# An antibody Fv against a thermonuclease family protein

Our target is a thermonuclease family protein from an Omnitrophica bacterium.

Here is its sequence: MTQTQRNTTLTLLLLTAAIVGALVERTPSPSSQIPTDQALSGTVLTVADGDTMTLRVDGQKVKVRLQGIDCPERQQAYGQEAGDFIREQVQGEQVEVRKLGVDQYDRVLGEVFLNGENLNKELLREGLAWWYEKHARDRTDYRDLQDEAKREGRGLWSDPDAIPPWEFRWKERE

And here is the starting Fv, with each chain numbered sequentially: VH: QVQLVQSGAEVKKPGASVKVSCKASGYTFTDSFINWVRQAPGQGLEWMGEIDPASAETYYDEKFQGRVTMTRDTSISTAYMELSRLRSDDTAVYYCAREDVESLGGYDYWGQGTTVTVSS VL: DIQMTQSPSFLSASVGDRVTITCRASQSIDNNLAWYQQKPEKAPKRLIYKASNLASGVPSRFSGSGSGTEFTLTISSLQPEDFATYYCQQHPKIPITFGQGTKLEIK

Here is the predicted structure of the unmutated complex.
């Protein structure tokens, strides 16, 4: 191997690394990963609970429901904690929403991002929400985050008798 | 039950200020925006602005910018609207109203109104 | 700013009549329209929200329809207590705006 061949090889490796580094540095922000026709962005005005908030989008208030998860009810164990977790991070901040639909109450159903962090997933990871399989059957990433939180005994999973919010609501009717 | 109770009628001279109070009860005061709407005699409803009681953040109609100040005291669940440099055409009934945060479909509860008369 | 225009401004009708009031927005507001009833010396009372949803405690003879820029409030069979002034409102886009009102009087 001549010195010229080593220098050429080294130059190609440096150029390859620079191209990869440039691609990594030019990777769009997490907000650009949301399809343009399904994206909205706004300032958080209020957080009702861990899975519900109101944004201001271009002068208009928009109610957002975090899709695919269900947080404990306000009167249920960890309901306050779930609300506080979200409120402490997003109150007054600008967030991005991947819109997945609108429900019968005119709430935007979606995933909410703060500085690239998916808050639906953070709630699951911290044991502050259940994966709502009925509405998110294909979200095996959500299931895996919930299972990790269970194994680590995080949040609501520190209680071996924890019940999901939909069961809690049904029992409240009794 | 939800109730908004406003301060009593005011008679003012041109150039003075008026401060109207709106005491909320029957719900968590910081959960809903309070809006102020006025109605001149024989006229329609005119939106003045809104306040978020949680943050104290305000949004005013441009025509009142610089003359209106909306505030609140969360310890007594009370919102205030102050209108300065009063003119005779500020004579109106002033209402506070609660935003329906569940639906975002307007105002589900209103105060009884406060008559402000501006005359020399 | 979104301008709200009601028609008619004044309407005379008899008990039992079917009454229709129209509200037009200067640009699309989707279903973001509320209807209010106001009696003399009283605060407004919400009748309809989000164009077509009946507010709690409001009689079923009241109904709302429309979307975009054209909206209608209908009273299917007028009662004596329905003689009032009616306002439409676009909400929640600031600045919040109301129609000029429709006064409904007894014939």
């Amino acid at each position: 191997m001549t010195q010229t061949q080593r220098n050429t090889t080294l130059t190609l490796l440096l150029l390859t690394a620079a191209i990869v580094g440039a691609l990594v540095e030019r990777t769009p922000s997490p907000s650009s990963q949301i399809p343009t026709d399904q994206a909205l962005s706004g300032t958080v005005l209020t957080v009702a609970d861990g899975d519900t908030m109101t944004l201001r989008v271009d002068g208009q208030k928009v109610k957002v429901r975090l899709q695919g998860i269900d947080c404990p009810e306000r009167q249920q164990a960890y309901g306050q904690e779930a609300g506080d977790f979200i409120r402490e991070q997003v109150q007054g901040e600008q967030v991005e929403v991947r819109k997945l639909g609108v429900d019968q109450y005119d709430r935007v159903l979606g995933e909410v991002f703060l500085n690239g962090e998916n808050l639906n997933k953070e709630l699951l990871r911290e044991g502050l929400a259940w994966w709502y399989e009925k509405h998110a059957r294909d979200r095996t990433d959500y299931r895996d985050l919930q299972d990790e939180a269970k194994r680590e005994g995080r949040g609501l999973w520190s209680d071996p008798d924890a019940i999901p919010p939909w069961e809690f609501r049904w029992k409240e009717r009794e | 039950q939800v109730q908004l109770v406003q301060s009593g009628a005011e008679v003012k001279k041109p150039g003075a200020s008026v401060k109207v109070s709106c005491k909320a009860s029957g719900y968590t005061f910081t959960d809903s925006f309070i809006n102020w709407v006025r109605q001149a005699p024989g006229q329609g409803l005119e939106w003045m602005g809104e306040i978020d009681p949680a943050s104290a953040e305000t949004y005013y109609d441009e025509k009142f910018q610089g003359r209106v100040t909306m505030t609140r005291d969360t310890s007594i669940s009370t919102a205030y609207m102050e209108l300065s440099r009063l003119r005779s055409d500020d004579t109106a009934v002033y209402y506070c109203a609660r935003e329906d945060v569940e639906s975002l479909g307007g105002y589900d509860y209103w105060g009884q109104g406060t008559t402000v008369t501006v005359s020399s | 700013d979104i301008q709200m225009t009601q028609s008619p401004s004044f309407l005379s009708a008899s008990v039992g009549d079917r009454v229709t009031i129209t509200c037009r927005a200067s640009q699309s507001i989707d279903n973001n329209l509320a209807w209010y009833q106001q009696k003399p010396e009283k605060a407004p009372k919400r009748l309809i929200y989000k164009a077509s949803n009946l507010a709690s405690g409001v009689p079923s003879r009241f109904s709302g329809s429309g979307s975009g820029t054209e909206f209608t409030l209908t009273i299917s069979s007028l009662q004596p207590e329905d003689f009032a002034t009616y306002y439409c409102q676009q909400h929640p886009k600031i600045p919040i705006t109301f129609g000029q009102g429709t006064k409904l009087e007894i014939k």

Every structure here, and every gain, loss or tie in binding, is computed rather than measured.

## Around target Lys61

We begin with heavy F33E, in CDR-H1. Carrying this mutation, the binder forms a predicted interaction with the target that is weaker than that of the starting Fv. Heavy Phe33 rests against target Leu45 and Lys61, while the glutamate variant cannot be placed with confidence. You might expect an acid to suit a nearby lysine, but the ring's cover for the leucine and the lysine's hydrocarbon stem is probably worth more. The starting Fv remains our working design.

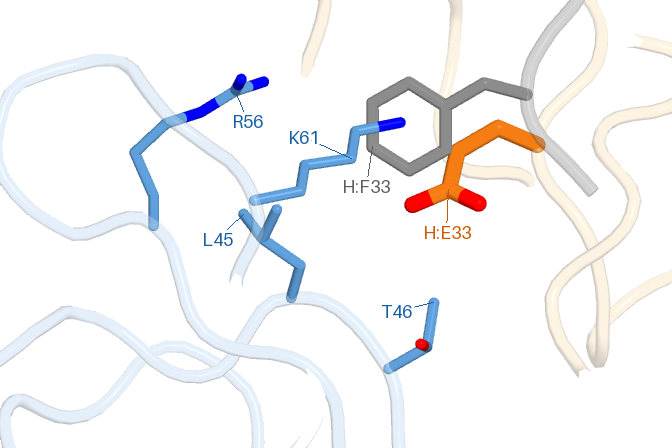
Heavy F33E beside target Leu45, Thr46, Arg56 and Lys61, with the old side chain in gray, the new one in orange and target residues in blue. Throughout, dashed lines are the polar contacts of just the one model drawn; some don't hold up in repeat predictions, and the text doesn't count them.

Round two is heavy E99D, in CDR-H3. As far as predicted binding goes, this mutation is detrimental. Heavy Glu99 lies against target Lys61 and forms a salt bridge with it. Aspartate keeps the charge but is a methylene shorter, so it may struggle to reach, although we have no reliable structure to check. We keep the glutamate.

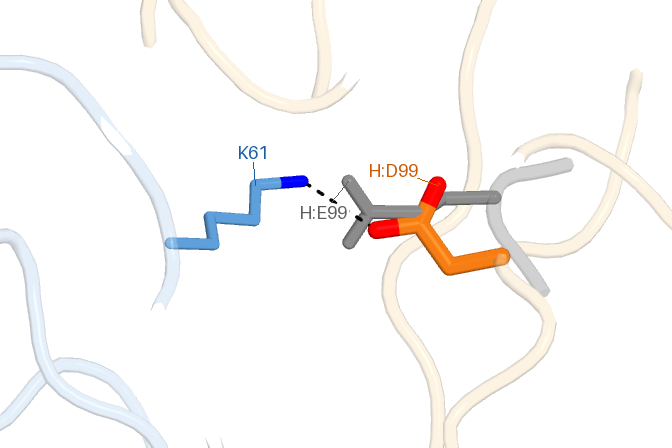
Heavy E99D beside target Lys61.

In the same loop, round three tries heavy L104F. If this mutation were made, we would expect binding to be compromised. Heavy Leu104 nestles against target Lys61 and Lys63, and with phenylalanine the binding arrangement becomes uncertain. Perhaps a broad, rigid ring suits this spot less well than a smaller aliphatic group. Leucine stays.

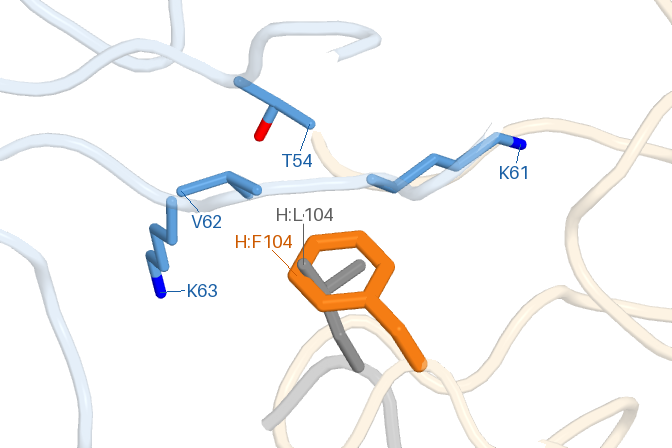
Heavy L104F with target Thr54, Lys61, Val62 and Lys63.

## The CDR-H2 loop

Round four takes us to heavy E57L. With this mutation, the binder is predicted to rank above the working design. The glutamate has no consistent partner, and the leucine only brushes target Thr43, Val44, Leu45 and Gly92. Contacts also appear elsewhere: heavy Asp31 forms a salt bridge with target Arg74, heavy Ser55 meets target Gln91, and heavy Tyr59 meets target Leu45. Replacing an unpaired charge beside a partly hydrophobic strand plausibly lets the surrounding surface sit better. We carry E57L forward.

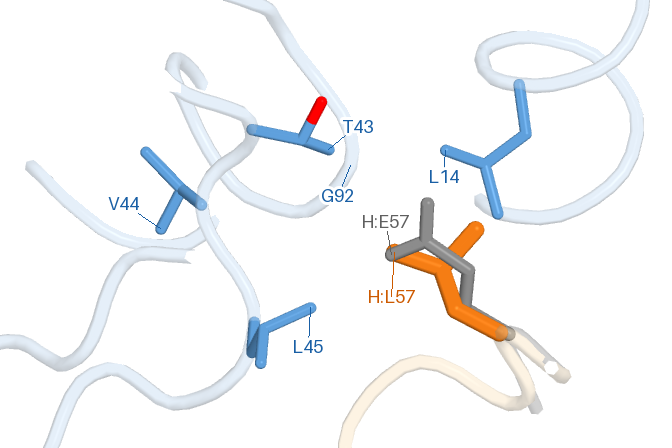
Heavy E57L near target Thr43, Val44, Leu45 and Gly92, with the old binder laid onto the new pose.

A few residues back, round five is heavy A54V. In the prediction, the binder bearing it engages the target far less tightly than the working design does. Heavy Ala54 just grazes target Gln91, and the valine variant yields no dependable complex. Valine branches right beside the backbone and its side chain cannot hydrogen bond, so it may be awkward among polar neighbors. We set it aside.

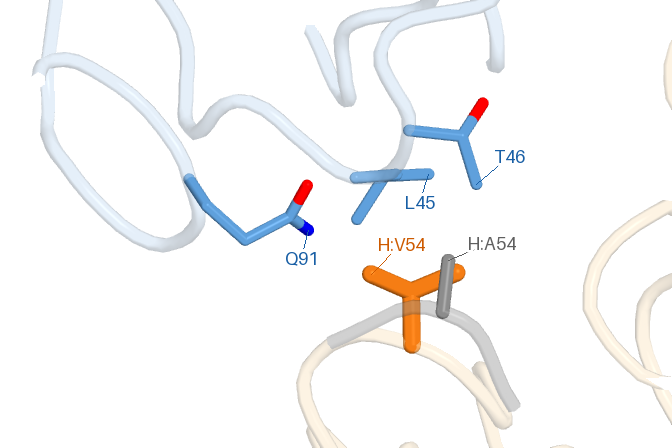
Heavy A54V with target Leu45, Thr46 and Gln91.

Round six stays at that position with heavy A54Q. According to the structural model, this mutation increases binding to the target. Where alanine hardly reaches, glutamine fits against target Thr46, Val47, Arg87 and Gln91, hydrogen bonding to the Val47 backbone and to Arg87 and Gln91. Heavy Asp52 also gains a hydrogen bond to the backbone of target Thr46. The likely advantage is a slender side chain whose amide tip can both donate and accept. The working design now carries heavy A54Q/E57L.

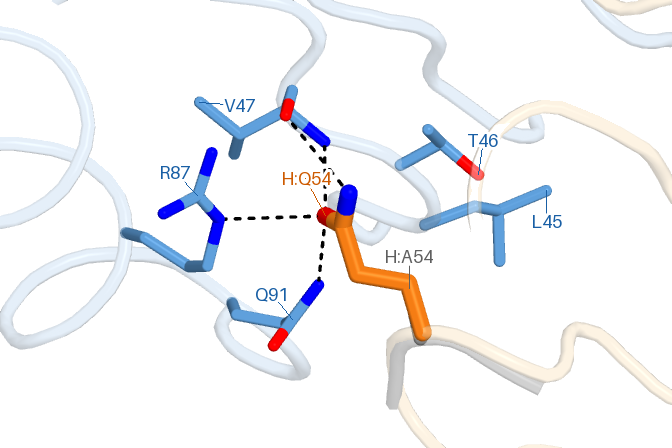
Heavy A54Q with target Leu45, Thr46, Val47, Arg87 and Gln91.

Round seven changes that residue again, with heavy Q54L. Carrying leucine, the binder forms a modelled interaction far weaker than that of the working design. The glutamine's network disappears, and leucine finds no lasting contact in its place. Heavy Asp52 also loses its hydrogen bonds to target Thr46, and heavy Ser55 leaves target Gln91. Put alanine, valine, glutamine and leucine side by side, and extra size seems to help here only when it brings hydrogen bonding. We keep the glutamine.

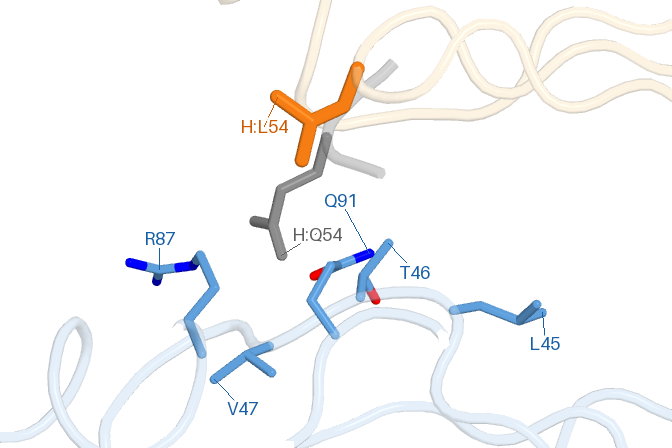
Heavy Q54L with target Leu45, Thr46, Val47, Arg87 and Gln91.

## Facing target Arg56, Lys61 and Lys63

For round eight we return to CDR-H3, with heavy V101D. As far as binding the target goes, this is predicted to be strongly detrimental. Heavy Val101 makes only glancing contact with target Thr46, Thr54 and Lys63, and the aspartate variant has no trustworthy placement. Such light contacts do not explain so large a drop, though partly burying a charge could be costly. Valine stays.

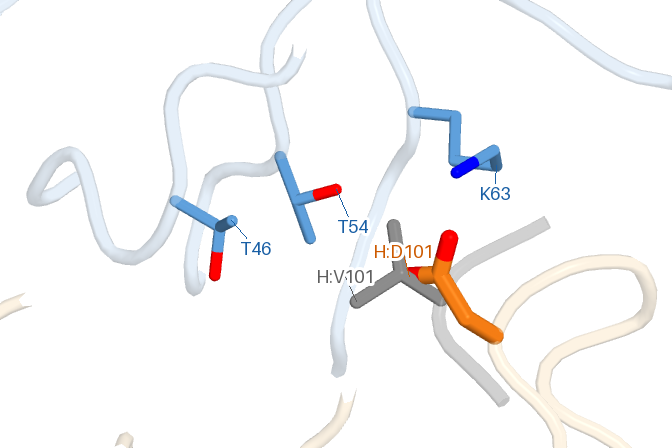
Heavy V101D with target Thr46, Thr54 and Lys63.

Round nine revisits heavy L104F, now on the A54Q/E57L background. If the mutation were made here, binding would again be expected to suffer. This time we can inspect a structure: the ring keeps leucine's contacts with target Lys61 and Lys63 and adds target Thr54. Heavy Glu99 gains packing against that Lys61, and light Lys93 hydrogen bonds to the backbone of target Asp58. Meanwhile, the hydrogen bond to target Lys63 passes from the backbone of heavy Glu102 to that of heavy Val101. The loop may be shifting to accommodate the ring, at a cost the added contacts do not repay. We retain leucine.

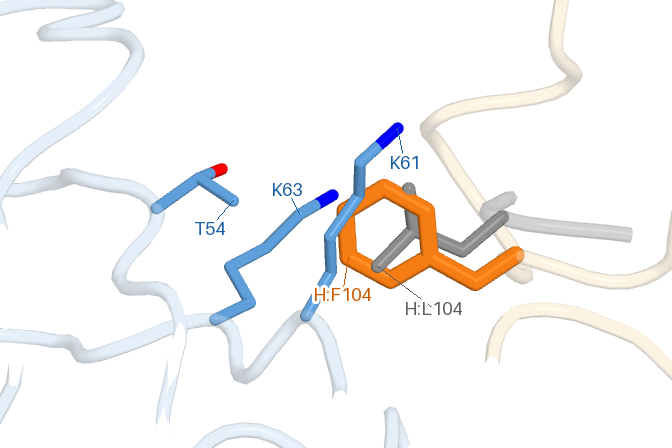
Heavy L104F with target Thr54, Lys61 and Lys63.

Round ten is heavy E50Q, at the start of CDR-H2. With it, the binder is predicted to rank far below the working design. Heavy Glu50 forms salt bridges with target Arg56 and Lys61, and with glutamine no convincing complex emerges. These side chains are nearly the same shape, so the negative charge is probably what matters. Glutamate stays.

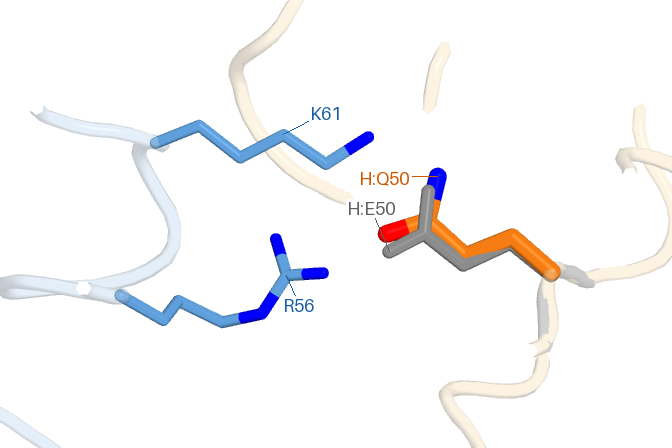
Heavy E50Q beside target Arg56 and Lys61, with the variant laid onto the earlier design's pose.

Round eleven tries heavy L104Y. The binder bearing tyrosine is expected to engage the target far less tightly than the working design does. We trade leucine's packing against target Lys61 and Lys63 for an arrangement too uncertain to read. Together with both phenylalanine rounds, this suggests that aromatic bulk fits poorly here, and the hydroxyl may add to the difficulty. We stay with leucine.

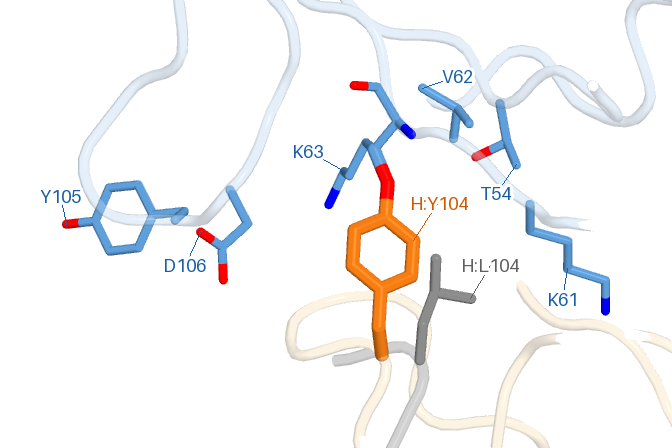
Heavy L104Y with target Thr54, Lys61, Val62, Lys63, Tyr105 and Asp106.

Round twelve is heavy E102Y, also in CDR-H3. According to the structural model, it decreases binding. Heavy Glu102 holds target Lys63 through a backbone hydrogen bond and a salt bridge. Tyrosine keeps the backbone bond, touches target Ala48 and hydrogen bonds to target Arg74, but the salt bridge goes, as does the bond from heavy Asp52 to the target Thr46 backbone. The new contacts apparently fail to cover those losses, and we keep the glutamate.

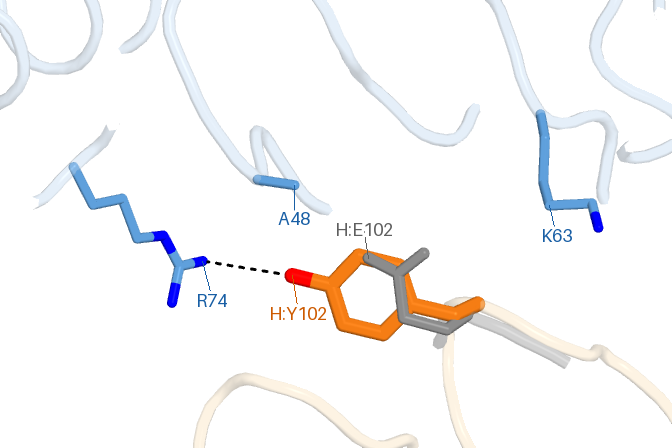
Heavy E102Y with target Ala48, Lys63 and Arg74.

## Along target Leu45 and Thr46

Round thirteen brings us back to CDR-H2, with heavy D52F. Carrying it, the binder forms a predicted interaction that roughly matches that of the working design. Heavy Asp52 touches target Leu45 and hydrogen bonds to the backbone and side chain of target Thr46. Phenylalanine gives up those bonds and leans on target Leu45 and Lys61. Nearby, heavy Phe33 trades target Leu45 for Thr46, while heavy Gln54 gains a hydrogen bond to that threonine and bonds target Gln91 through its backbone instead of its side chain. Gains and losses seem to cancel, and the working design is unchanged.

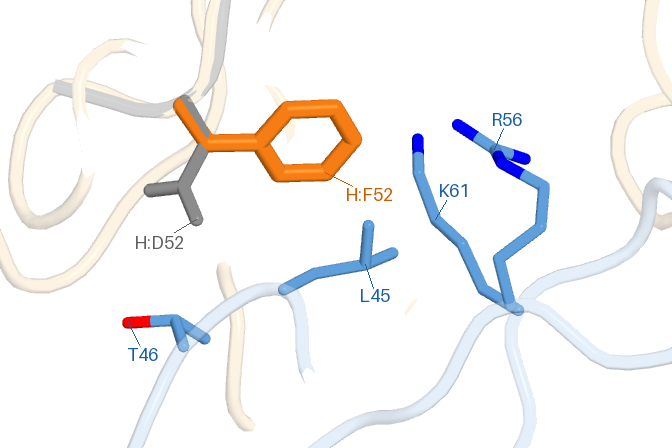
Heavy D52F with target Leu45, Thr46, Arg56 and Lys61.

Round fourteen is heavy S55Q, in the same loop. As far as computed binding goes, it is strongly detrimental. Glutamine keeps serine's contact with target Gln91 and adds hydrogen bonds to the backbone of target Leu45 and Gly92. But consider the neighbors: heavy Asp52 loses its bonds to target Thr46, and heavy Gln54 no longer rests against target Val47. The longer side chain may make its own contacts by displacing the loop. Serine stays.

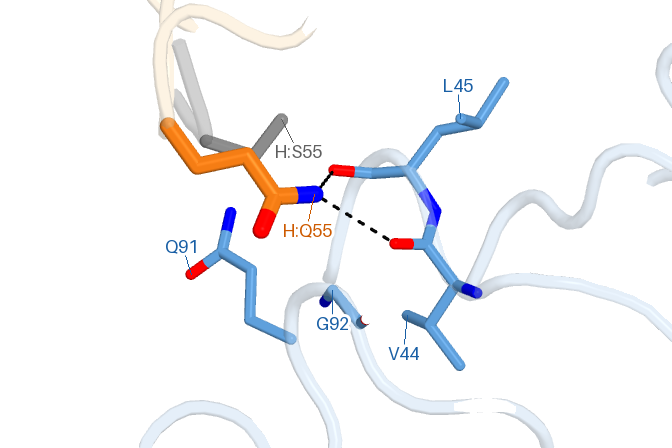
Heavy S55Q with target Val44, Leu45, Gln91 and Gly92.

Round fifteen is heavy D52V. If this mutation were made, we would expect binding to be greatly improved. Valine keeps the contact with target Leu45 and gives up aspartate's hydrogen bonds to target Thr46. Heavy Phe33 gains that threonine without losing the leucine, the heavy Gln54 backbone bonds to target Gln91, and heavy Ser55 bonds to the target Leu45 backbone. A compact hydrophobic group probably avoids both the cost of burying aspartate and the crowding from phenylalanine. D52V joins the working design.

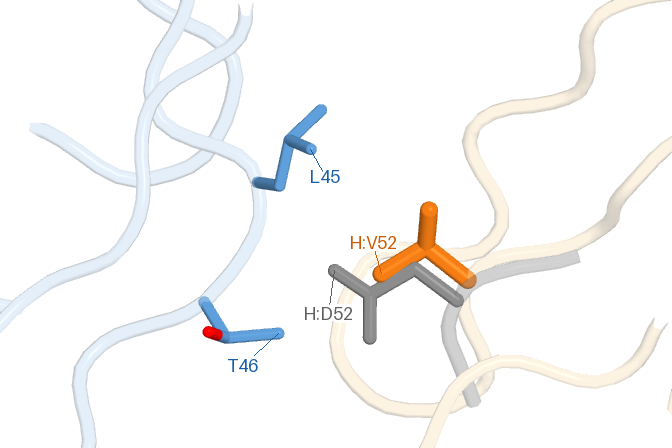
Heavy D52V with target Leu45 and Thr46.

## The interface as a whole

The best design of the series carries heavy D52V/A54Q/E57L, and its predicted binding is far better than that of the starting Fv.

Here is its sequence: VH: QVQLVQSGAEVKKPGASVKVSCKASGYTFTDSFINWVRQAPGQGLEWMGEIVPQSALTYYDEKFQGRVTMTRDTSISTAYMELSRLRSDDTAVYYCAREDVESLGGYDYWGQGTTVTVSS VL: DIQMTQSPSFLSASVGDRVTITCRASQSIDNNLAWYQQKPEKAPKRLIYKASNLASGVPSRFSGSGSGTEFTLTISSLQPEDFATYYCQQHPKIPITFGQGTKLEIK

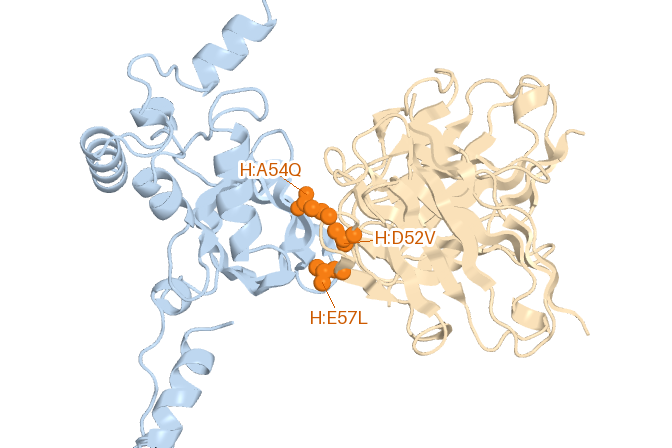
The final complex, with the target in pale blue, the binder in pale orange and the heavy D52V/A54Q/E57L side chains as orange spheres.

So what does this target want? Around target Leu45, the predictions favor hydrophobic cover from heavy Phe33, Val52, Leu57 and Tyr59. Toward target Val47, Arg87 and Gln91, they favor a long, hydrogen-bonding glutamine at heavy 54, with a small serine at heavy 55. Against target Arg56, Lys61 and Lys63, they favor glutamates at heavy 50, 99 and 102, with leucine at heavy 104. Light Pro92, Lys93 and Ile94 complete the modelled interface around target Gly59 and Gln60, though no round tests them.

On the heavy chain, the predictions argue against acids at 33, 57 and 101, branched hydrophobic groups at 54, a long side chain at 55 and aromatic rings at 104. They also disfavor shortening heavy Glu99 or removing the charge of heavy Glu50 or Glu102. Above all, they favor side chains that suit their own patch of the target while letting their neighbors stay well seated.